# Fitting a helical minibinder to an anti-sigma factor antagonist

The starting design is a 70-residue minibinder that lays its first and third helices against a mostly helical face of its target, an anti-sigma factor antagonist from Streptomyces. All structures and outcomes here are computed predictions, not laboratory measurements.

Target sequence: MDREAVGTADLGRLRVEVRQVGHTAVFTPSGELDHHTADVLAEPLGAAVDAGVTRLVIDCANLAFCDSTGLNVLLGARLRVEAIGGAVHLAAMRPTVARVFEITGAEAVFTLHDTLDQALQE

Starting design: NKENRKLLLRIFLKNLKGKISDEEYEKMSKKVDEVLKKLDSGDDEAFELFNEVFDELFDILLEAFEKQNQ

Predicted starting complex, target first:
Amino acid sequence: MDREAVGTADLGRLRVEVRQVGHTAVFTPSGELDHHTADVLAEPLGAAVDAGVTRLVIDCANLAFCDSTGLNVLLGARLRVEAIGGAVHLAAMRPTVARVFEITGAEAVFTLHDTLDQALQE
Amino acid sequence: NKENRKLLLRIFLKNLKGKISDEEYEKMSKKVDEVLKKLDSGDDEAFELFNEVFDELFDILLEAFEKQNQ
Repeated sequence: MDREAVGTADLGRLRVEVRQVGHTAVFTPSGELDHHTADVLAEPLGAAVDAGVTRLVIDCANLAFCDSTGLNVLLGARLRVEAIGGAVHLAAMRPTVARVFEITGAEAVFTLHDTLDQALQE
Repeated sequence: NKENRKLLLRIFLKNLKGKISDEEYEKMSKKVDEVLKKLDSGDDEAFELFNEVFDELFDILLEAFEKQNQ
């Protein structure tokens, strides 16, 4: 019982959907981004950059939690994509996560948009 | 690569000013200074120390903010 759902329990904490919209890869994390789940988002972000995708949008509408490890994942993606001339955009953060960015000052390091549509505009 | 990590550490530390005791602030400032030096020197252990100090700063900031709102 306790081990029957190892993959399911881990997946229940964070899932990441990836889709292509034009030349932009859109990543939609659902759940909690922390030290247990960091790779669930970090790996697809890295794979997109390795494939030459230069515009990354992270749709944060379903992101319930983000700690320091989560901020490091986002920072790492920004640094990697900028090295190939691209950019990372964050969109639609819930008030609780947005407050973490505000309290820490992390909003000064990232490009934030109120809505996904705004992040997708050129 | 290391410049954005340094900037984030400096921002987090700046936001602690006045929210914790001067003694606690000075302790964190020294830890941050150590990380900044290791990042500049390219020390192989710089990222591990960065993660530890960054996690500590993050937790202290959020705790301090919660106390201000109570």

On binder helix 1, Leu7, Leu8, Ile11 and Phe12 cover a patch formed by target Leu75, Thr104, Gly105, Ala106 and Val109, with Asn4 and Asn15 making hydrogen bonds at either end. On helix 3, Phe54, Phe58 and Phe65 span the surface from target Asn72 and Leu71 to Ile103 and Arg99.

Each step mutates the working design, meaning the best binder so far.

## Step 1: F12E/F54L/L62T

Is F12E/F54L/L62T predicted to be deleterious to binding?

Result: Yes, deleterious. In the working design, Phe12 meets target Thr104, Phe54 meets target Ser68, Leu71 and Asn72, and Leu62 meets target Ile103. The variant cannot be placed reliably. Adding charge while shrinking nonpolar side chains may spoil the fit, but no single mutation can be blamed. All are dropped.

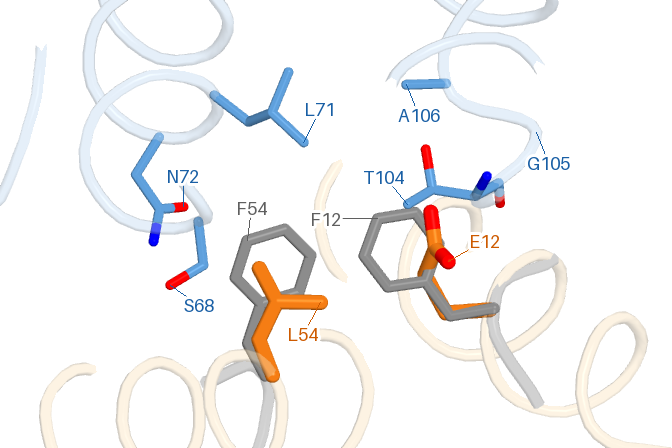
F54L and F12E, overlaid on the earlier pose near target Ser68, Leu71, Asn72 and Thr104, with old side chains gray, new ones orange and target residues blue. Dashes in these pictures mark polar contacts in a single prediction; the description keeps to bonds found in a majority of the models.

## Step 2: I11V

Would the I11V variant be expected to lose grip on the target?

Result: No, its predicted grip stays about the same. Valine, one carbon smaller, still rests against target Gly105, so isoleucine's extra bulk seems dispensable here. The working design keeps Ile11.

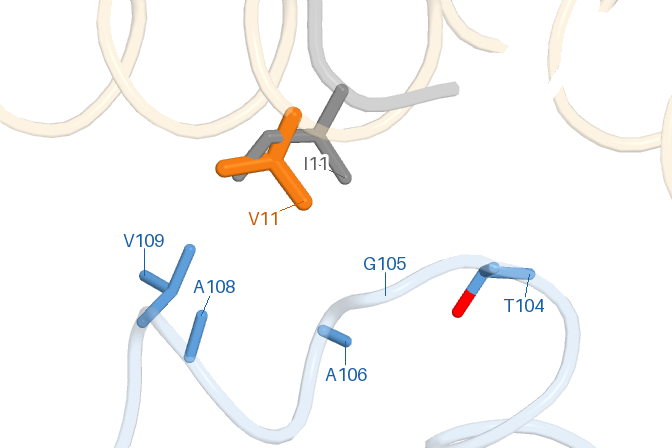
I11V beside target Gly105, Ala106 and Val109.

## Step 3: N15H

Is the modelled interaction likely to be reinforced by N15H?

Result: No, it is likely left as is. Binder Asn15 hydrogen-bonds to the backbone of target Ile103 and Thr104. Histidine can also form hydrogen bonds, but the variant's placement is too uncertain to explain the tie. Asn15 stays.

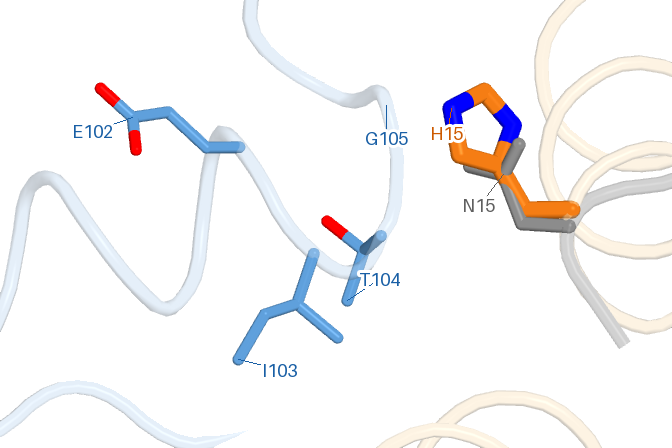
N15H beside target Ile103, Thr104 and Gly105.

## Step 4: L8E/N51Q/F65I

In predicted binding, is L8E/N51Q/F65I an improvement or a regression?

Result: A regression. Beforehand, Leu8 touches target Leu75 and Ala106, Asn51 hydrogen-bonds to target Asn72, and Phe65 lies against target Arg99 and Ile103. No dependable pose emerges afterward. A carboxylate in Leu8's nonpolar surroundings is a plausible but unisolated cause. The set is discarded.

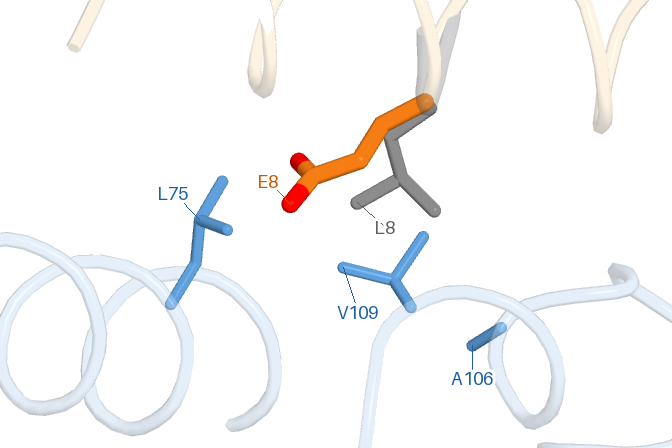
L8E, overlaid on the earlier pose near target Leu75, Ala106 and Val109.

## Step 5: N4E/F58L/F65K

True or false: N4E/F58L/F65K is predicted to outperform the working design in binding.

Result: False, it is predicted to underperform. Asn4 hydrogen-bonds to target Arg78, and Phe58 nestles among target Asp67, Ser68, Leu71, Val100 and Thr104. The variant's contacts are unresolved. Leucine may underfill the ring's site, and Lys65 may repel target Arg99. None is kept.

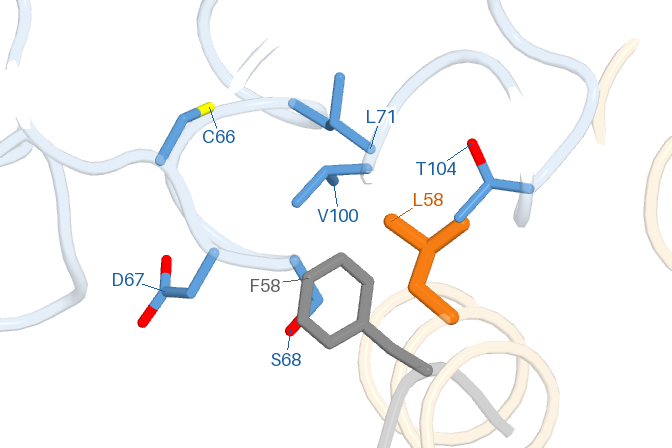
F58L among target Asp67, Ser68, Leu71, Val100 and Thr104.

## Step 6: F65D

True or false: relative to the working design, F65D would favor predicted binding.

Result: True. Near the end of helix 3, Phe65 simply leans on target Arg99 and Ile103. Aspartate keeps the Ile103 contact and forms a salt bridge with Arg99. That charge pairing apparently outweighs losing Leu62's contact with target Ile103 and Asn15's hydrogen bond to target Thr104. F65D is carried forward.

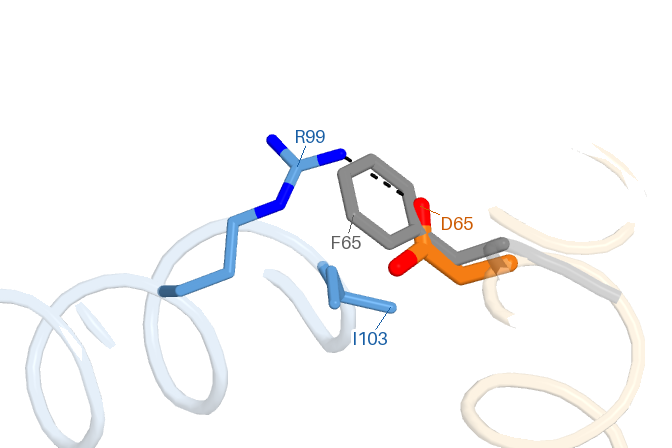
F65D beside target Arg99 and Ile103.

## Step 7: N15L

Is N15L expected to be deleterious to binding?

Result: Yes, severely so. Asn15 now only grazes target Ile103, Thor104 and Gly105, yet with leucine the binder has no well-defined position. Leucine's side chain cannot hydrogen-bond to the backbone there, though such light contacts hardly explain so large a loss. Asn15 stays.

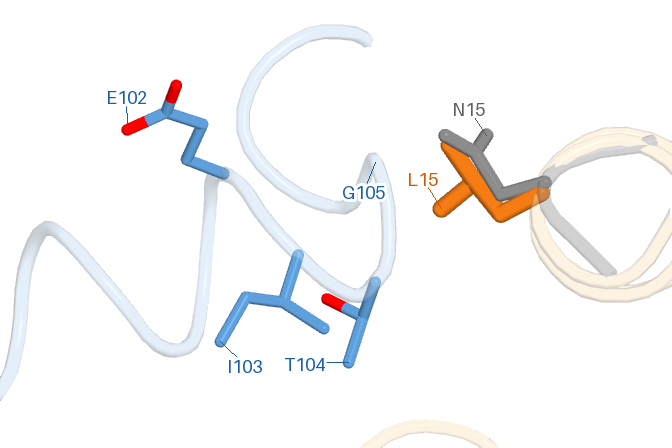
N15L, overlaid on the earlier pose near target Ile103, Thr104 and Gly105.

## Step 8: N4T

If the N4T variant were made, would it be expected to lose grip?

Result: No, its predicted grip tightens greatly. Early in helix 1, Asn4 touches target Leu79 and hydrogen-bonds to target Glu82. Threonine keeps the former contact and bonds to target Arg78 instead, while Asn15 regains its bond to the target's Thr104 backbone. A hydroxyl paired with a methyl may suit this mixed polar and nonpolar patch. N4T joins F65D.

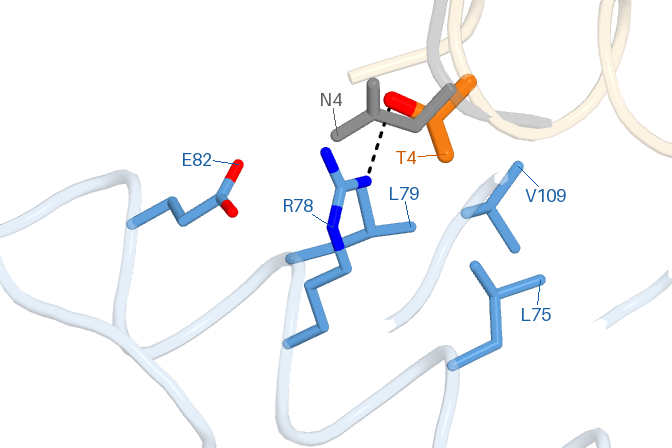
N4T beside target Arg78, Leu79 and Glu82.

## Step 9: N15A

Is the computed interaction likely to be reinforced by N15A?

Result: No, it is likely undermined, and badly. Alanine gives up the hydrogen bond to the target's Thr104 backbone and only brushes that residue and Ile103. Leu8 gains contact with target Leu75, apparently without compensating. This arrangement seems to favor a polar residue at position 15, and Asn15 remains.

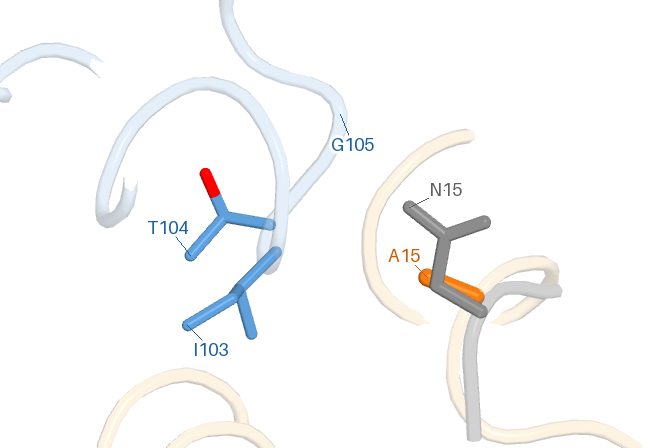
N15A beside target Ile103, Thr104 and Gly105.

## Step 10: K27E

In predicted binding, is K27E an improvement or a regression?

Result: Neither; it performs on par. On helix 2, neither lysine nor glutamate makes lasting contact with the target, probably explaining why the charge reversal matters little. Lys27 stays.

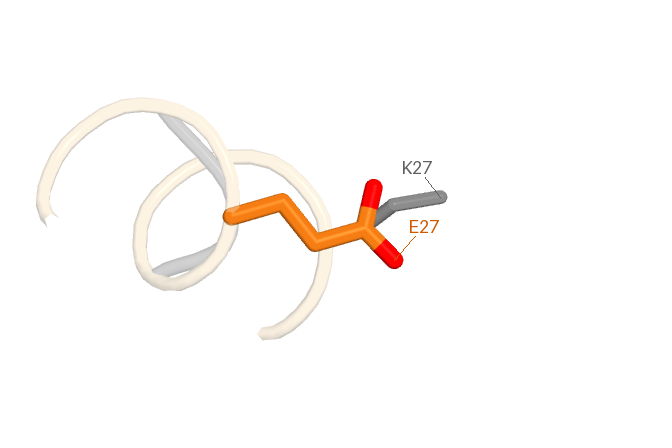
K27E, with no target residue close enough to draw.

## Step 11: K38A

True or false: K38A would outperform the working design in computed binding.

Result: False, the two tie. This helix 2 position also has no consistent contact before or after, so trimming it seems to cost the interface nothing. Lys38 stays.

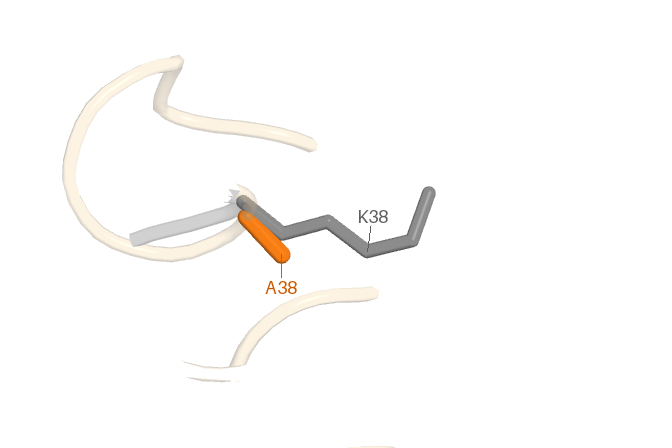
K38A, with no target residue near enough to show.

## Step 12: F50D

True or false: F50D is predicted to favor binding.

Result: False; it is predicted to disfavor binding strongly. Phe50 on helix 3 covers target Leu75, whereas aspartate finds no stable partner. Thr4 and Arg5 also leave target Leu79, and Asn51 loses its bond to target Asn72. The ring may therefore support this whole end of the interface. Phe50 is retained.

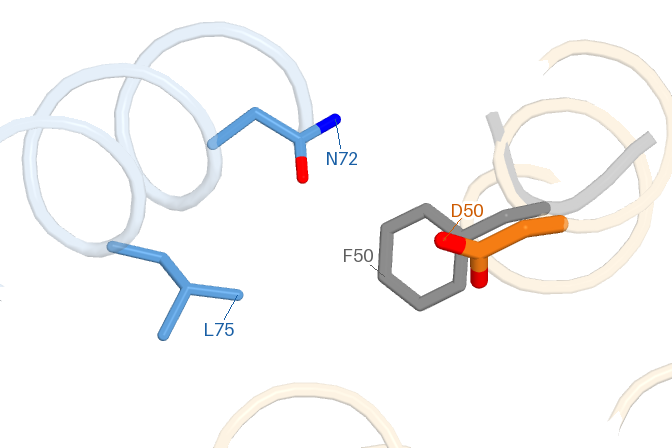
F50D near target Asn72 and Leu75.

## Step 13: D55Q

Is D55Q deleterious to modelled binding?

Result: No, it is neutral. Asp55 on helix 3 hydrogen-bonds to target Ser68, while glutamine merely touches it. Neither the charge nor that bond appears essential. Asp55 stays.

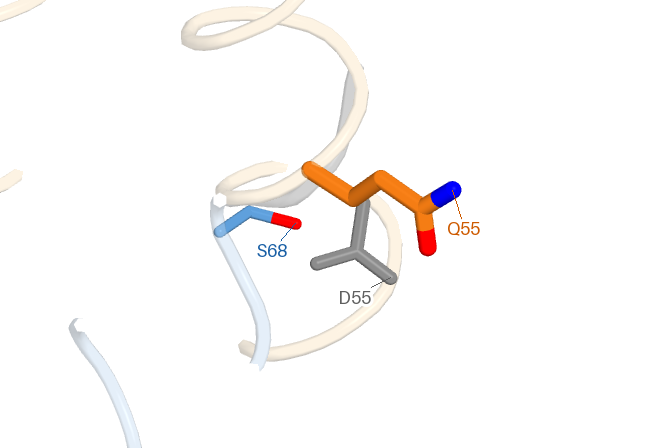
D55Q beside target Ser68.

## Step 14: N1S/L7M/F58I

Would the N1S/L7M/F58I variant be expected to lose grip?

Result: Yes, its predicted grip loosens sharply. Position 1 remains marginal, and Met7 only skims target Val109, where leucine rested. Ile58 keeps target Ser68 and Leu71 but misses Asp67, Val100 and Thr104, and helix 1 loses contacts with target Gly105 and Ala106. Losing the broad ring is a likely contributor, though not tested alone. The set is dropped.

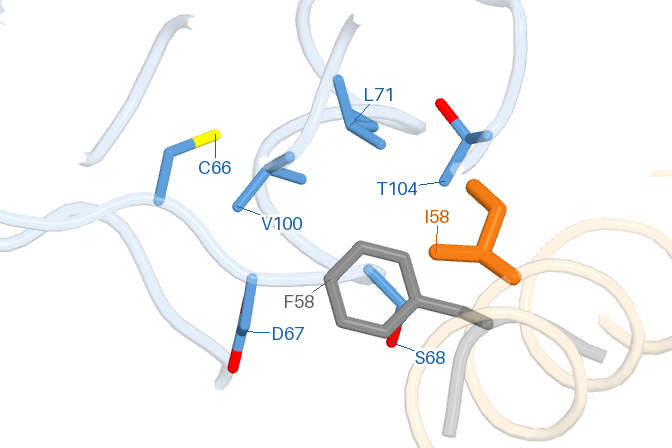
F58I among target Asp67, Ser68, Leu71, Val100 and Thr104.

## Step 15: T4V/F12R/D55Y

Is the predicted interaction likely to be reinforced by T4V/F12R/D55Y?

Result: No, it is likely much undermined. With no trustworthy pose, the causes are conjecture. Valine lacks the hydroxyl for bonding to target Arg78, arginine brings charge where Phe12 meets target Thr104 and Ala106, and tyrosine may crowd target Ser68. The working design is unchanged.

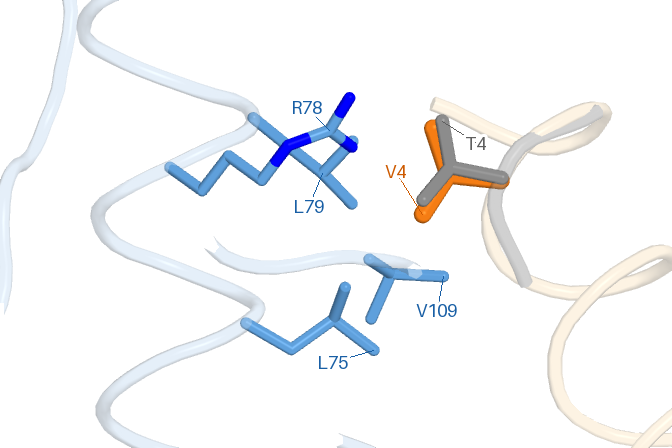
T4V, overlaid on the earlier pose near target Leu75, Arg78 and Leu79.

## Step 16: L7M/N15A/F54K

In predicted binding, is L7M/N15A/F54K an improvement or a regression?

Result: A large improvement. Where Phe54 lay against target Ser68, Leu71 and Asn72, lysine hydrogen-bonds to target Ser68 and Thr69. Position 7 switches from target Val109 to Leu75 and Leu79. Ala15 rests against target Thr104 in place of asparagine's backbone bond.

Helix 1 appears to shift: Leu8 leaves target Ala106 and Val109 for Leu71, and Thr4 gains target Leu75 and Gly76. Such repacking could explain why N15A, harmful alone, is accommodated here, but credit belongs to the combination. All three mutations are carried forward.

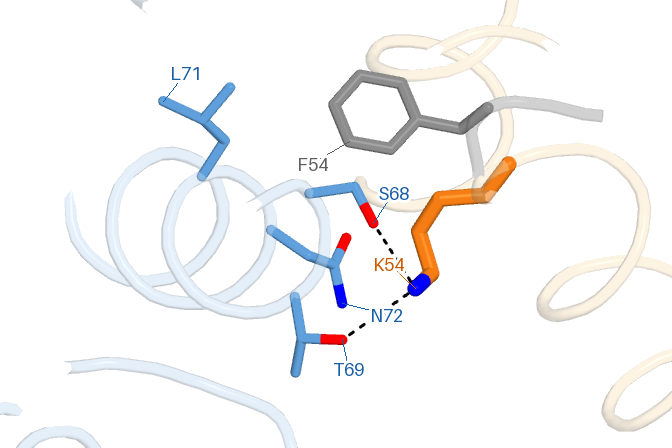
F54K beside target Ser68, Thr69, Leu71 and Asn72.

## Step 17: L8V

True or false: L8V is expected to outperform the working design in binding.

Result: False, it is expected to underperform. Leu8 reaches target Leu71, Asn72 and Leu75. The shorter valine falls short of Leu71, and binder Phe50 loses target Asn72. Reach seems to matter here, and Leu8 stays.

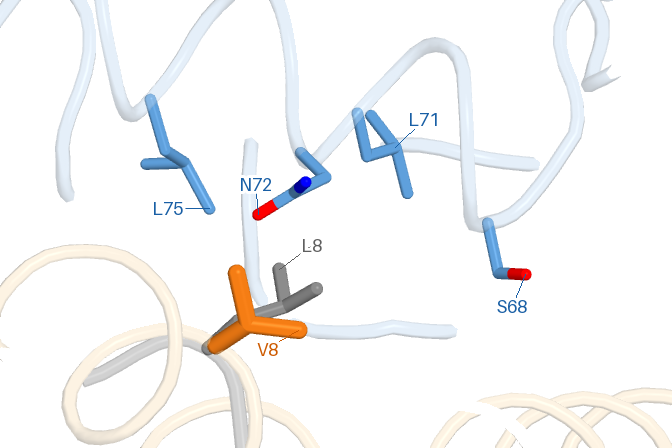
L8V beside target Leu71, Asn72 and Leu75.

## Step 18: F12Y

True or false: relative to the working design, F12Y would favor computed binding.

Result: False; it would disfavor it. Both rings contact target Ser68, Leu71 and Thr104. Tyrosine adds a hydrogen bond to Ser68, but binder Lys54 and Asp55 lose theirs to that serine, and Leu8 loses target Leu71. The hydroxyl seems to displace more than it supplies. Phe12 stays.

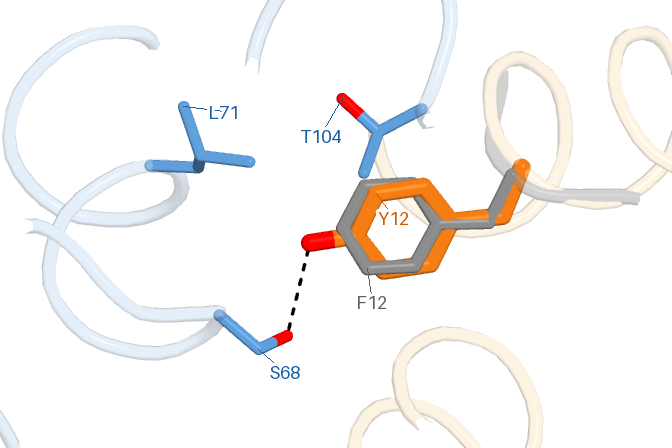
F12Y beside target Ser68, Leu71 and Thr104.

## What this target wants from a binder

The best design overall comes from step 16. It carries N4T/L7M/N15A/F54K/F65D and is predicted to bind far better than the start, with a confidently modelled interface.

Final design: NKETRKMLLRIFLKALKGKISDEEYEKMSKKVDEVLKKLDSGDDEAFELFNEVKDELFDILLEADEKQNQ

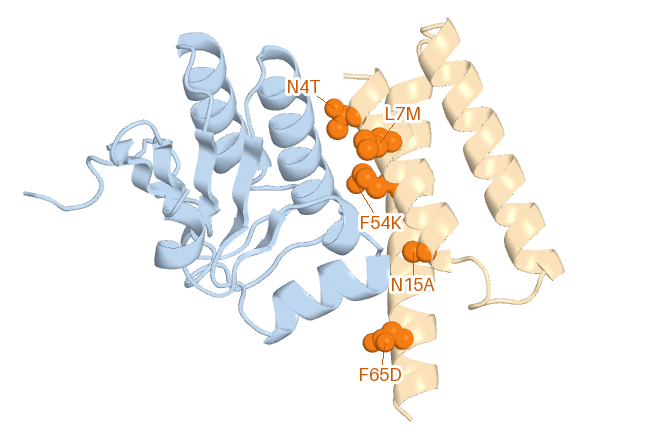
The final complex, with the target pale blue, the binder pale orange and side chains that differ from the start as orange spheres.

The predictions favor a nonpolar center. Binder Met7, Leu8 and Phe12 cover target Leu71, Leu75 and Leu79, while Phe58 spreads from target Asp67 to Val100 and Thr104. Position 8 prefers leucine's reach, position 12 a ring without a hydroxyl, and position 50 a ring over an acid.

Around that center, they favor compact threonine at position 4, an acid at 65 facing target Arg99 and, together with Met7 and Ala15, a lysine at 54 bonding to target Ser68 and Thr69. The tested helix 2 positions make little difference.

The predictions argue against a nonpolar replacement for Asn15 on its own. Less directly, since the evidence comes from combined mutations, they also argue against charges at positions 8 and 12 and smaller side chains at 58.